User: Which surface of the target does this nanobody cover? The target is a bacterial protein of the SCP-2 sterol transfer family.

Target sequence: MAVTCAEIFARMPEQFDAEVAGDWDAKVAYKIEGEGGGNWAMTVSNGSCSVAQGEVDDATATIITDCETWVGIAEGSVEPTTAFMTGKIRIEGNMADVMKAQKVIKRADA

Starting nanobody: QVQLVESGGGLVQAGGSLRLSCAASRRISEEEFMAWFRQAPGKEREFVAKIFIALDATTYGDSVKGRFTISRDKGKNTVYLQMDSLKPEDTAVYYCAARTFRRSSDDPDDYDYWGQGTQVTVSS

Folding the sequences together gives this model.
Amino acid sequence: MAVTCAEIFARMPEQFDAEVAGDWDAKVAYKIEGEGGGNWAMTVSNGSCSVAQGEVDDATATIITDCETWVGIAEGSVEPTTAFMTGKIRIEGNMADVMKAQKVIKRADA
Amino acid sequence: QVQLVESGGGLVQAGGSLRLSCAASRRISEEEFMAWFRQAPGKEREFVAKIFIALDATTYGDSVKGRFTISRDKGKNTVYLQMDSLKPEDTAVYYCAARTFRRSSDDPDDYDYWGQGTQVTVSS
């Protein structure tokens, strides 16, 4: 049974590491292109994380990719820097927020 | 605008090494890709290597992987291409290029700024 992008985003708040986040506050948008895609936003504030579906106009950074790549990152089969350097991920806005977002979400053990 | 100036080209015997430099006219932004391309006579420009400055992340064209290394000097506006185990097939004009868009590309048409090139000739 294949994991969907929607399921990955729905579970992100459960995987949030408040100790790593510290006092970091941000809103990061995710634009997932192609089949199974959509728009989501992760909001981190006061040590809490929420994820909502939809477009937002106040994100400090936007990550653009496709569902296959995003599922692979979440499952540990795709290395994020490799995906970026091979053009499978595009980034707009604050790079520091993108890098922090990757750190505050615990990856599943493979 | 940025101006790019390549240096370090020359004549070398097969199996030898050269180090190319690309000096930029301003500080290289962490949001930039810097790349090397090459063009042999009668051929189209070929992707050689690129670096994303913010991460020092690198990728290479298949024909040079394992032999060439792209790097940069954090204290200077300079990117390097170390070329080892050179072959006659590496003979080309080598160009430095820059792109400020955060989308990785091996396509020369996606790069905004170019140097004038430096000739590398590898003899048998």

Expert: It covers a largely hydrophobic patch formed by the target's helical residues Phe84, Met85 and Met95, bordered by a strand carrying Arg90 and Ile91 and by the loop residues Gly87 and Gly93. Numbering runs sequentially along each chain, without an antibody scheme. The structures and binding effects discussed here are all predicted, not measured.

User: What happens with Thr58 to Trp, in the nanobody's CDR2?

Expert: Predicted affinity is essentially unchanged, and the starting design stays. Thr58 only grazes the target's Met85, so it may have little to lose. The mutant has no reliable pose to show what the indole does.

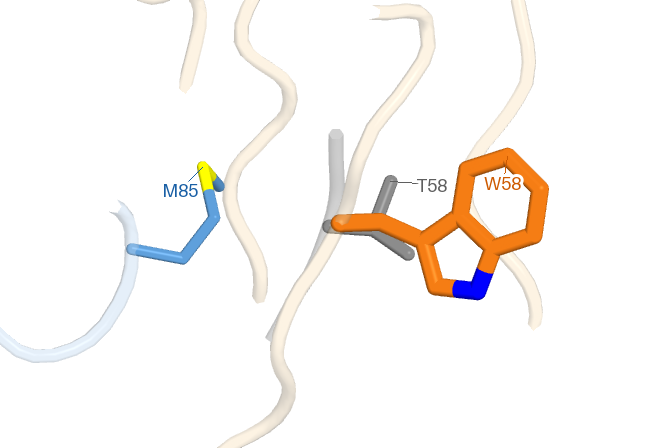
Thr58 to Trp beside target Met85, with the old side chain in gray, the new one in orange and target residues in blue. Each close-up shows one of several predicted models, with close polar atoms joined by dashes; the text goes by what most predictions agree on, which may be fewer bonds.

User: And Lys50 to Gln, also in CDR2?

Expert: This mutant underperforms in silico. Lys50 lies against the target's Met85 and hydrogen-bonds to its backbone. Glutamine can also donate a hydrogen bond, but it is shorter and uncharged, so it may not do both jobs. Its placement is too uncertain to check.

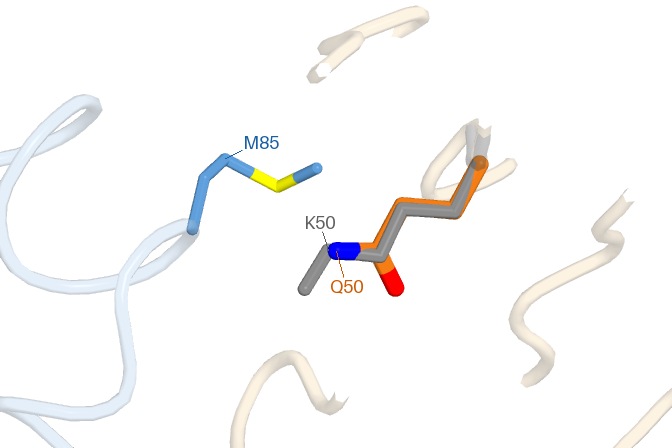
Lys50 to Gln near target Met85, with the mutant overlaid on the earlier pose.

User: What about Phe52 to Leu, in the same loop?

Expert: That substitution is predicted to diminish binding. Phe52 rests against the target's Phe84, Met85 and Met95, spanning the hydrophobic patch. No dependable pose emerges for the mutant, but leucine presumably cannot match the ring's broad, flat face.

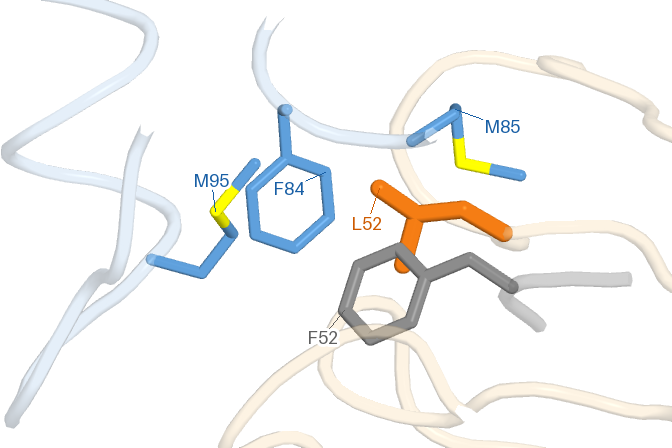
Phe52 to Leu with target Phe84, Met85 and Met95.

User: How does Phe33 to Tyr, in CDR1, fare?

Expert: Predicted affinity falls. Phe33 nestles against the target's Phe84 and Met85. Tyrosine keeps the ring but adds a hydroxyl, which may find neither room nor a polar partner there. That is an inference, since the mutant's pose is unresolved.

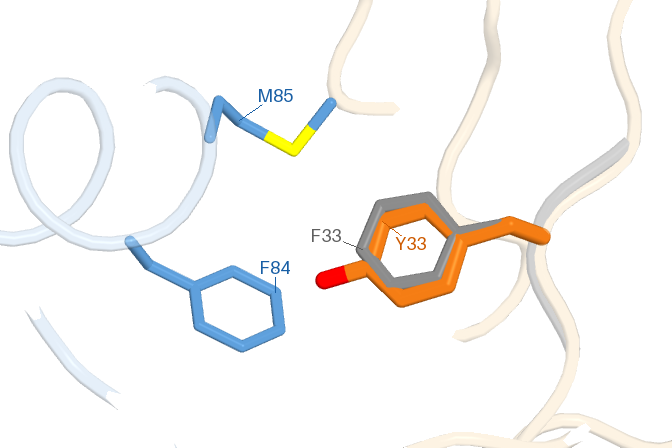
Phe33 to Tyr near target Phe84 and Met85, with the mutant overlaid on the earlier pose.

User: What does Leu55 to Arg do in CDR2?

Expert: It underperforms the starting design in silico. Leu55 brushes the target's Phe84 and Met99, both nonpolar. The mutant cannot be placed with confidence, but a charged group would plausibly suit those neighbours poorly.

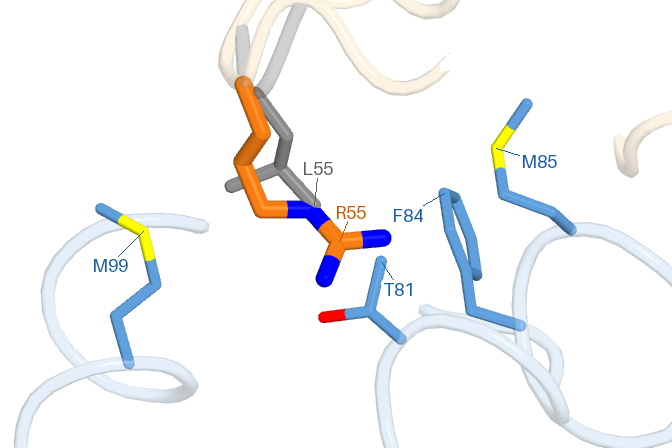
Leu55 to Arg near target Thr81, Phe84, Met85 and Met99, with the mutant overlaid on the earlier pose.

User: And Lys50 to Ile?

Expert: Predicted affinity falls, and the pose is uncertain. Isoleucine is hydrophobic, but its side chain cannot replace lysine's hydrogen bond to the backbone of target Met85. Together with the glutamine result, this suggests that the position needs both length and a donor at the tip.

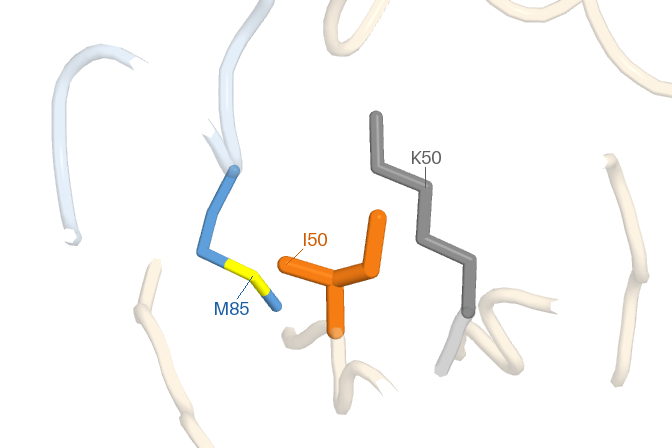
Lys50 to Ile beside target Met85.

User: What if Phe52 to Tyr is combined with Arg103 to Trp, in CDR3?

Expert: The pair is predicted to diminish binding. Tyrosine brings a hydroxyl to a ring that sits on the target's Phe84, Met85 and Met95. Tryptophan removes a positive charge close to the target's Arg90, but also replaces a flexible chain that lies along that residue. With two substitutions and no trustworthy pose, neither can be singled out.

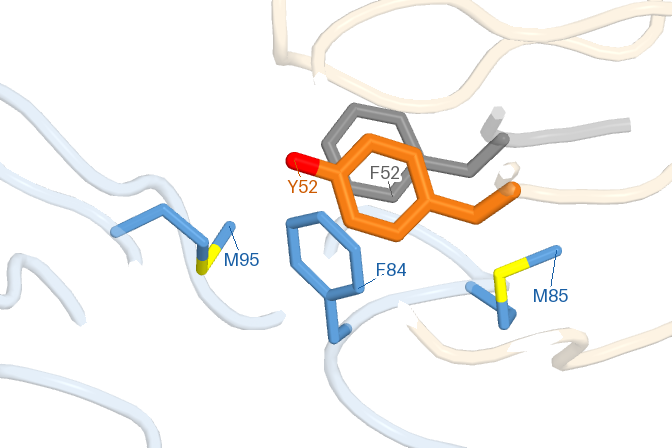
Phe52 to Tyr with target Phe84, Met85 and Met95.

User: How about Phe33 to Leu together with Lys50 to Pro?

Expert: This double mutant underperforms in silico and has no well-defined pose. It gives up the ring against the target's Phe84 and Met85, along with the amine that bonds to the Met85 backbone. Proline could also distort the nanobody's strand. Their separate effects are unknown.

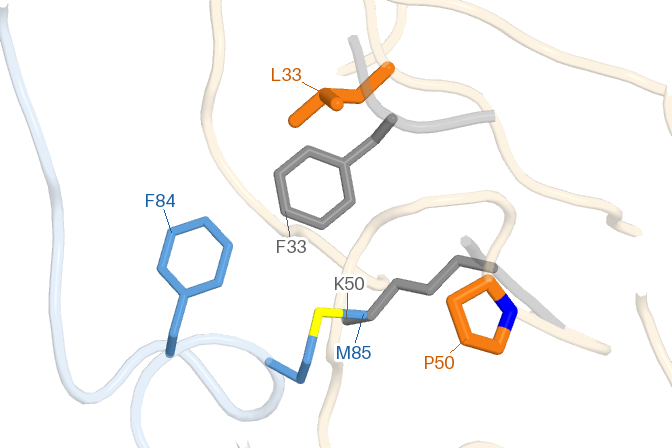
Phe33 to Leu and Lys50 to Pro near target Phe84 and Met85, with the mutant overlaid on the earlier pose.

User: What comes of Ala54 to Met in CDR2, with Phe101 to Tyr in CDR3?

Expert: Predicted affinity rises, making this the best design so far. Ala54 has no lasting contact with the target, whereas the longer, flexible Met54 reaches the target's Met95. Neither ring at position 101 touches the target consistently. Added hydrophobic packing is a plausible explanation, but the substitutions come together, so neither earns sole credit.

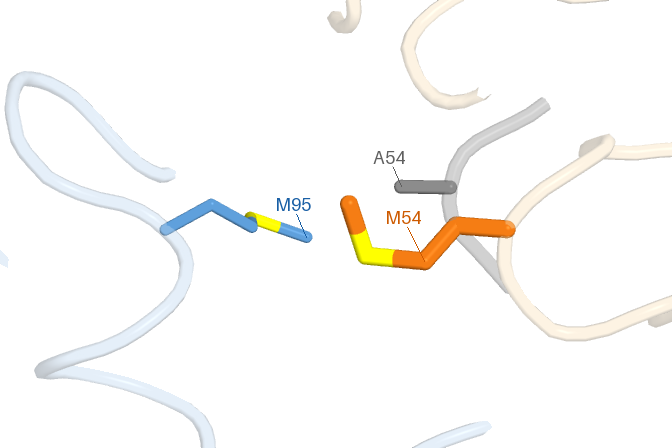
Ala54 to Met beside target Met95.

User: On that design, what does Ser104 to Ala do in CDR3?

Expert: It is predicted to boost binding and is carried forward. Ser104 touches the target's Met85 and hydrogen-bonds to its backbone, while alanine keeps only the packing. Nearby, the nanobody's Tyr101 now lies against the target's Arg90 and hydrogen-bonds to it, and its Arg102 forms a backbone-to-backbone hydrogen bond with the target's Ile91. Losing the hydroxyl seems to let CDR3 settle along the target's strand.

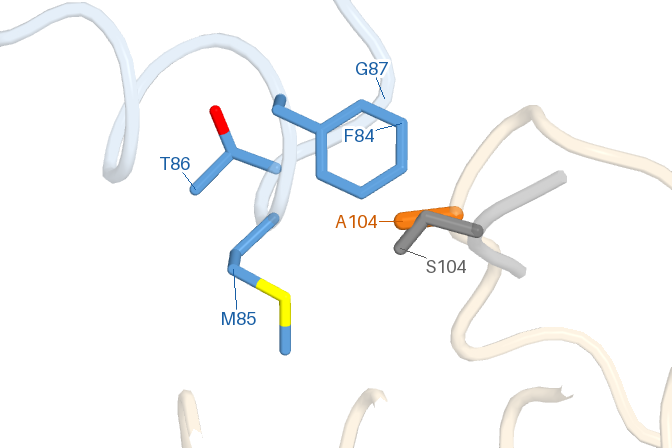
Ser104 to Ala with target Phe84, Met85, Thr86 and Gly87.

User: And Arg102 to Gln, in that loop?

Expert: The mutant underperforms the best design so far in silico. Glutamine keeps the backbone bond and packing with the target's Ile91, but loses arginine's contact with Met95 and its hydrogen bond to the Gly93 backbone, probably for lack of reach.

The nanobody's neighbouring residues are affected too. Tyr101 loses its hydrogen bond to target Arg90, while Arg103 leaves target Gly87 and sits close to the like charge of Arg90.

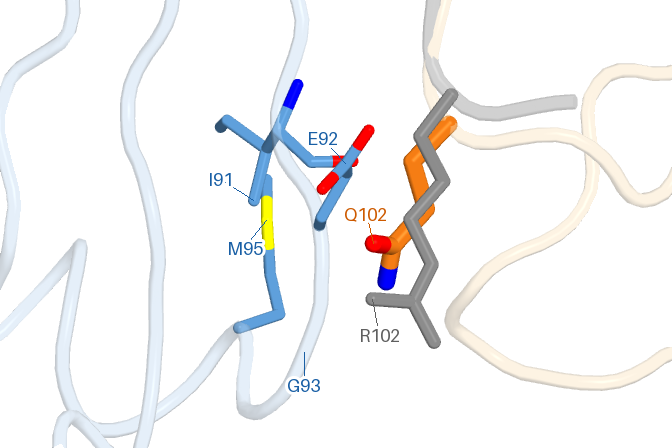
Arg102 to Gln with target Ile91, Glu92, Gly93 and Met95.

User: What is the effect of Ala57 to Val, in CDR2?

Expert: Predicted affinity falls sharply. Ala57 fits against the target's Met85, and valine keeps that contact while also reaching Thr81. The contacts alone do not account for the drop, though a branched side chain may crowd a space suited to a methyl group.

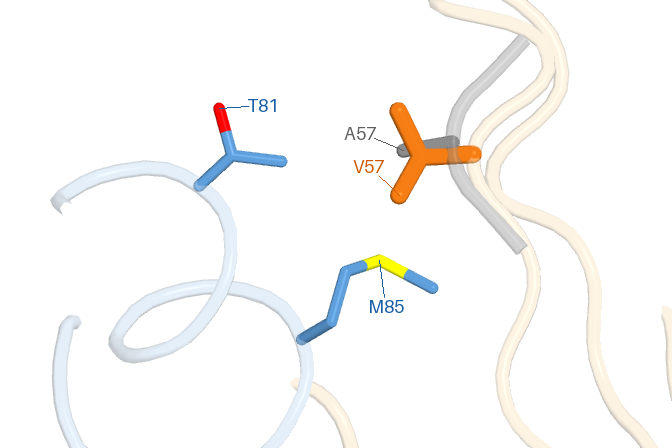
Ala57 to Val with target Thr81 and Met85.

User: How does Thr58 to Trp fare on the best design so far?

Expert: Here it outperforms in silico and is kept, alongside Met54, Tyr101 and Ala104. Like threonine, tryptophan only skims the target's Met85, but the nanobody's Leu55 now packs against the target's Phe84. The benefit may be indirect, through the shape of CDR2. The same substitution is neutral in the starting design, so its effect appears to depend on context.

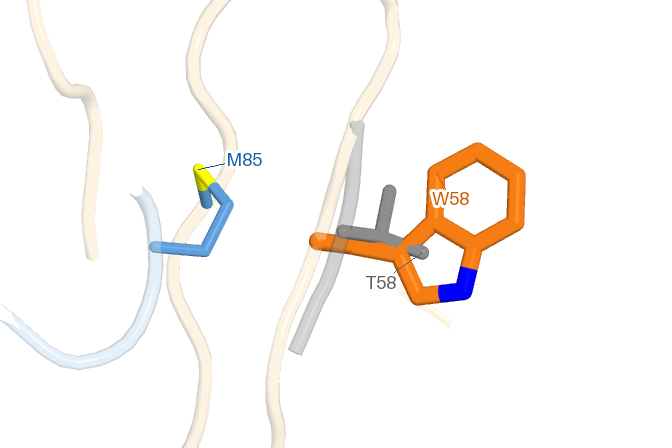
Thr58 to Trp beside target Met85.

User: What about Ala104 to Thr?

Expert: It is predicted to diminish binding greatly. Threonine still touches the target's Met85 and restores the hydrogen bond to its backbone. However, the nanobody's Tyr101 loses both its packing and its bond with target Arg90, and Arg102 loses its backbone bond with target Ile91. Serine and threonine show the same trade, suggesting that a hydroxyl here holds CDR3 in a less favorable position.

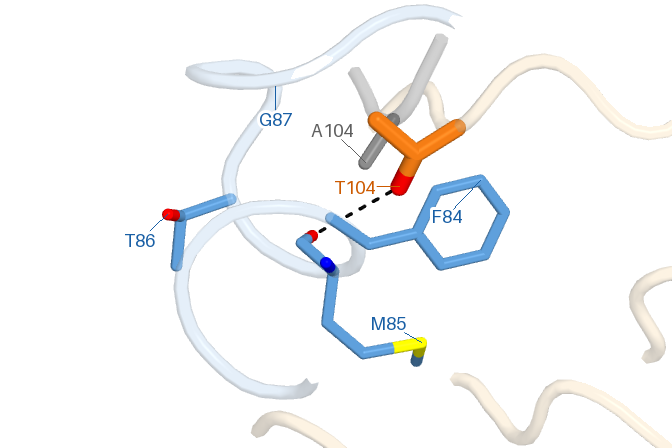
Ala104 to Thr with target Phe84, Met85, Thr86 and Gly87.

User: And Phe33 to Tyr in the present background?

Expert: Predicted affinity falls steeply. Phenylalanine sits against the target's Phe84 and Met85, whereas the tyrosine mutant again lacks a credible pose. A loss in both backgrounds strengthens the inference that this nonpolar spot accommodates a hydroxyl poorly.

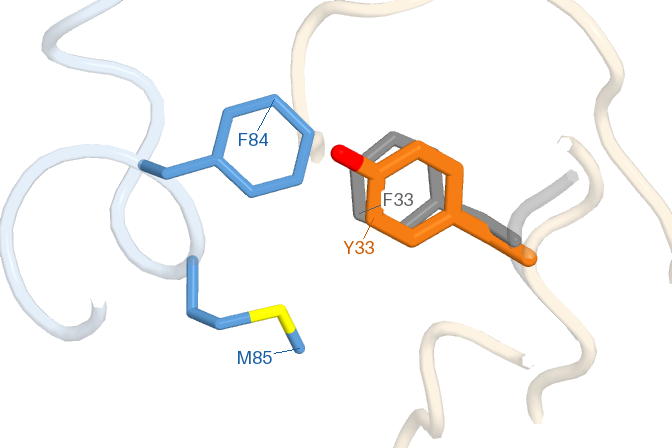
Phe33 to Tyr with target Phe84 and Met85.

User: What does Ile51 to Phe do in CDR2?

Expert: It underperforms in silico by a wide margin. Both side chains make only glancing contact with the target's Met85, so the interface offers no explanation. This position usually faces a nanobody's core, where a larger ring could disturb the support for Lys50 and Phe52.

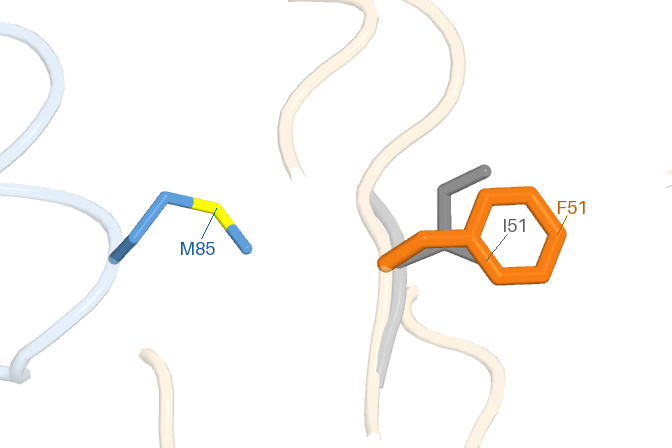
Ile51 to Phe near target Met85.

User: Which design is best overall?

Expert: It is the one carrying Ala54 to Met, Thr58 to Trp, Phe101 to Tyr and Ser104 to Ala. Its predicted affinity is far above that of the starting design, although the modelled interface is only moderately certain.

Final nanobody: QVQLVESGGGLVQAGGSLRLSCAASRRISEEEFMAWFRQAPGKEREFVAKIFIMLDAWTYGDSVKGRFTISRDKGKNTVYLQMDSLKPEDTAVYYCAARTYRRASDDPDDYDYWGQGTQVTVSS

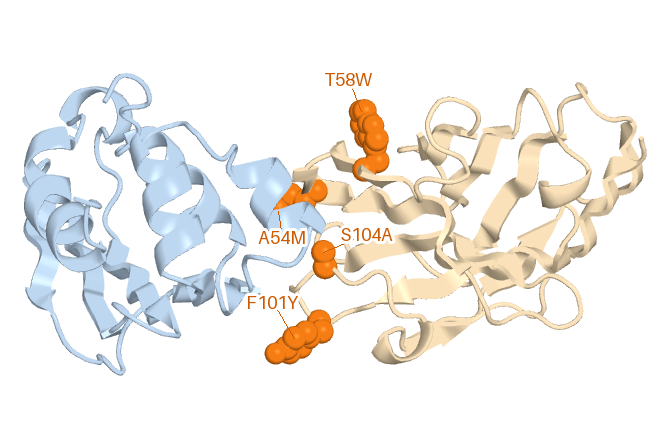
The whole final complex, with the target in pale blue, the nanobody in pale orange and side chains that differ from the start as orange spheres.

User: So what does this target want from a binder?

Expert: The predictions favor a close-fitting, nonpolar cover for the target's Phe84, Met85 and Met95. The nanobody's Phe33 and Phe52 form its centre, with Leu55, Thr59 and a small Ala57 around them. Met54, which arrives together with Tyr101, extends the cover over target Met95, and Trp58 seems to help indirectly.

Polar groups are favored where they reach specific partners. The nanobody's Lys50 bonds to the backbone of target Met85, Tyr101 to target Arg90, Arg102 to the backbones of target Ile91 and Gly93, and Arg103 to the backbone of target Gly87. Alanine at nanobody position 104 appears to let CDR3 take up this arrangement.

On the nanobody, the predictions argue against a hydroxyl at 33 or 104, shorter side chains at 50 or 102, leucine at 52, arginine at 55, and extra bulk at 51 or 57. They favor an added contact only when it leaves the surrounding fit intact.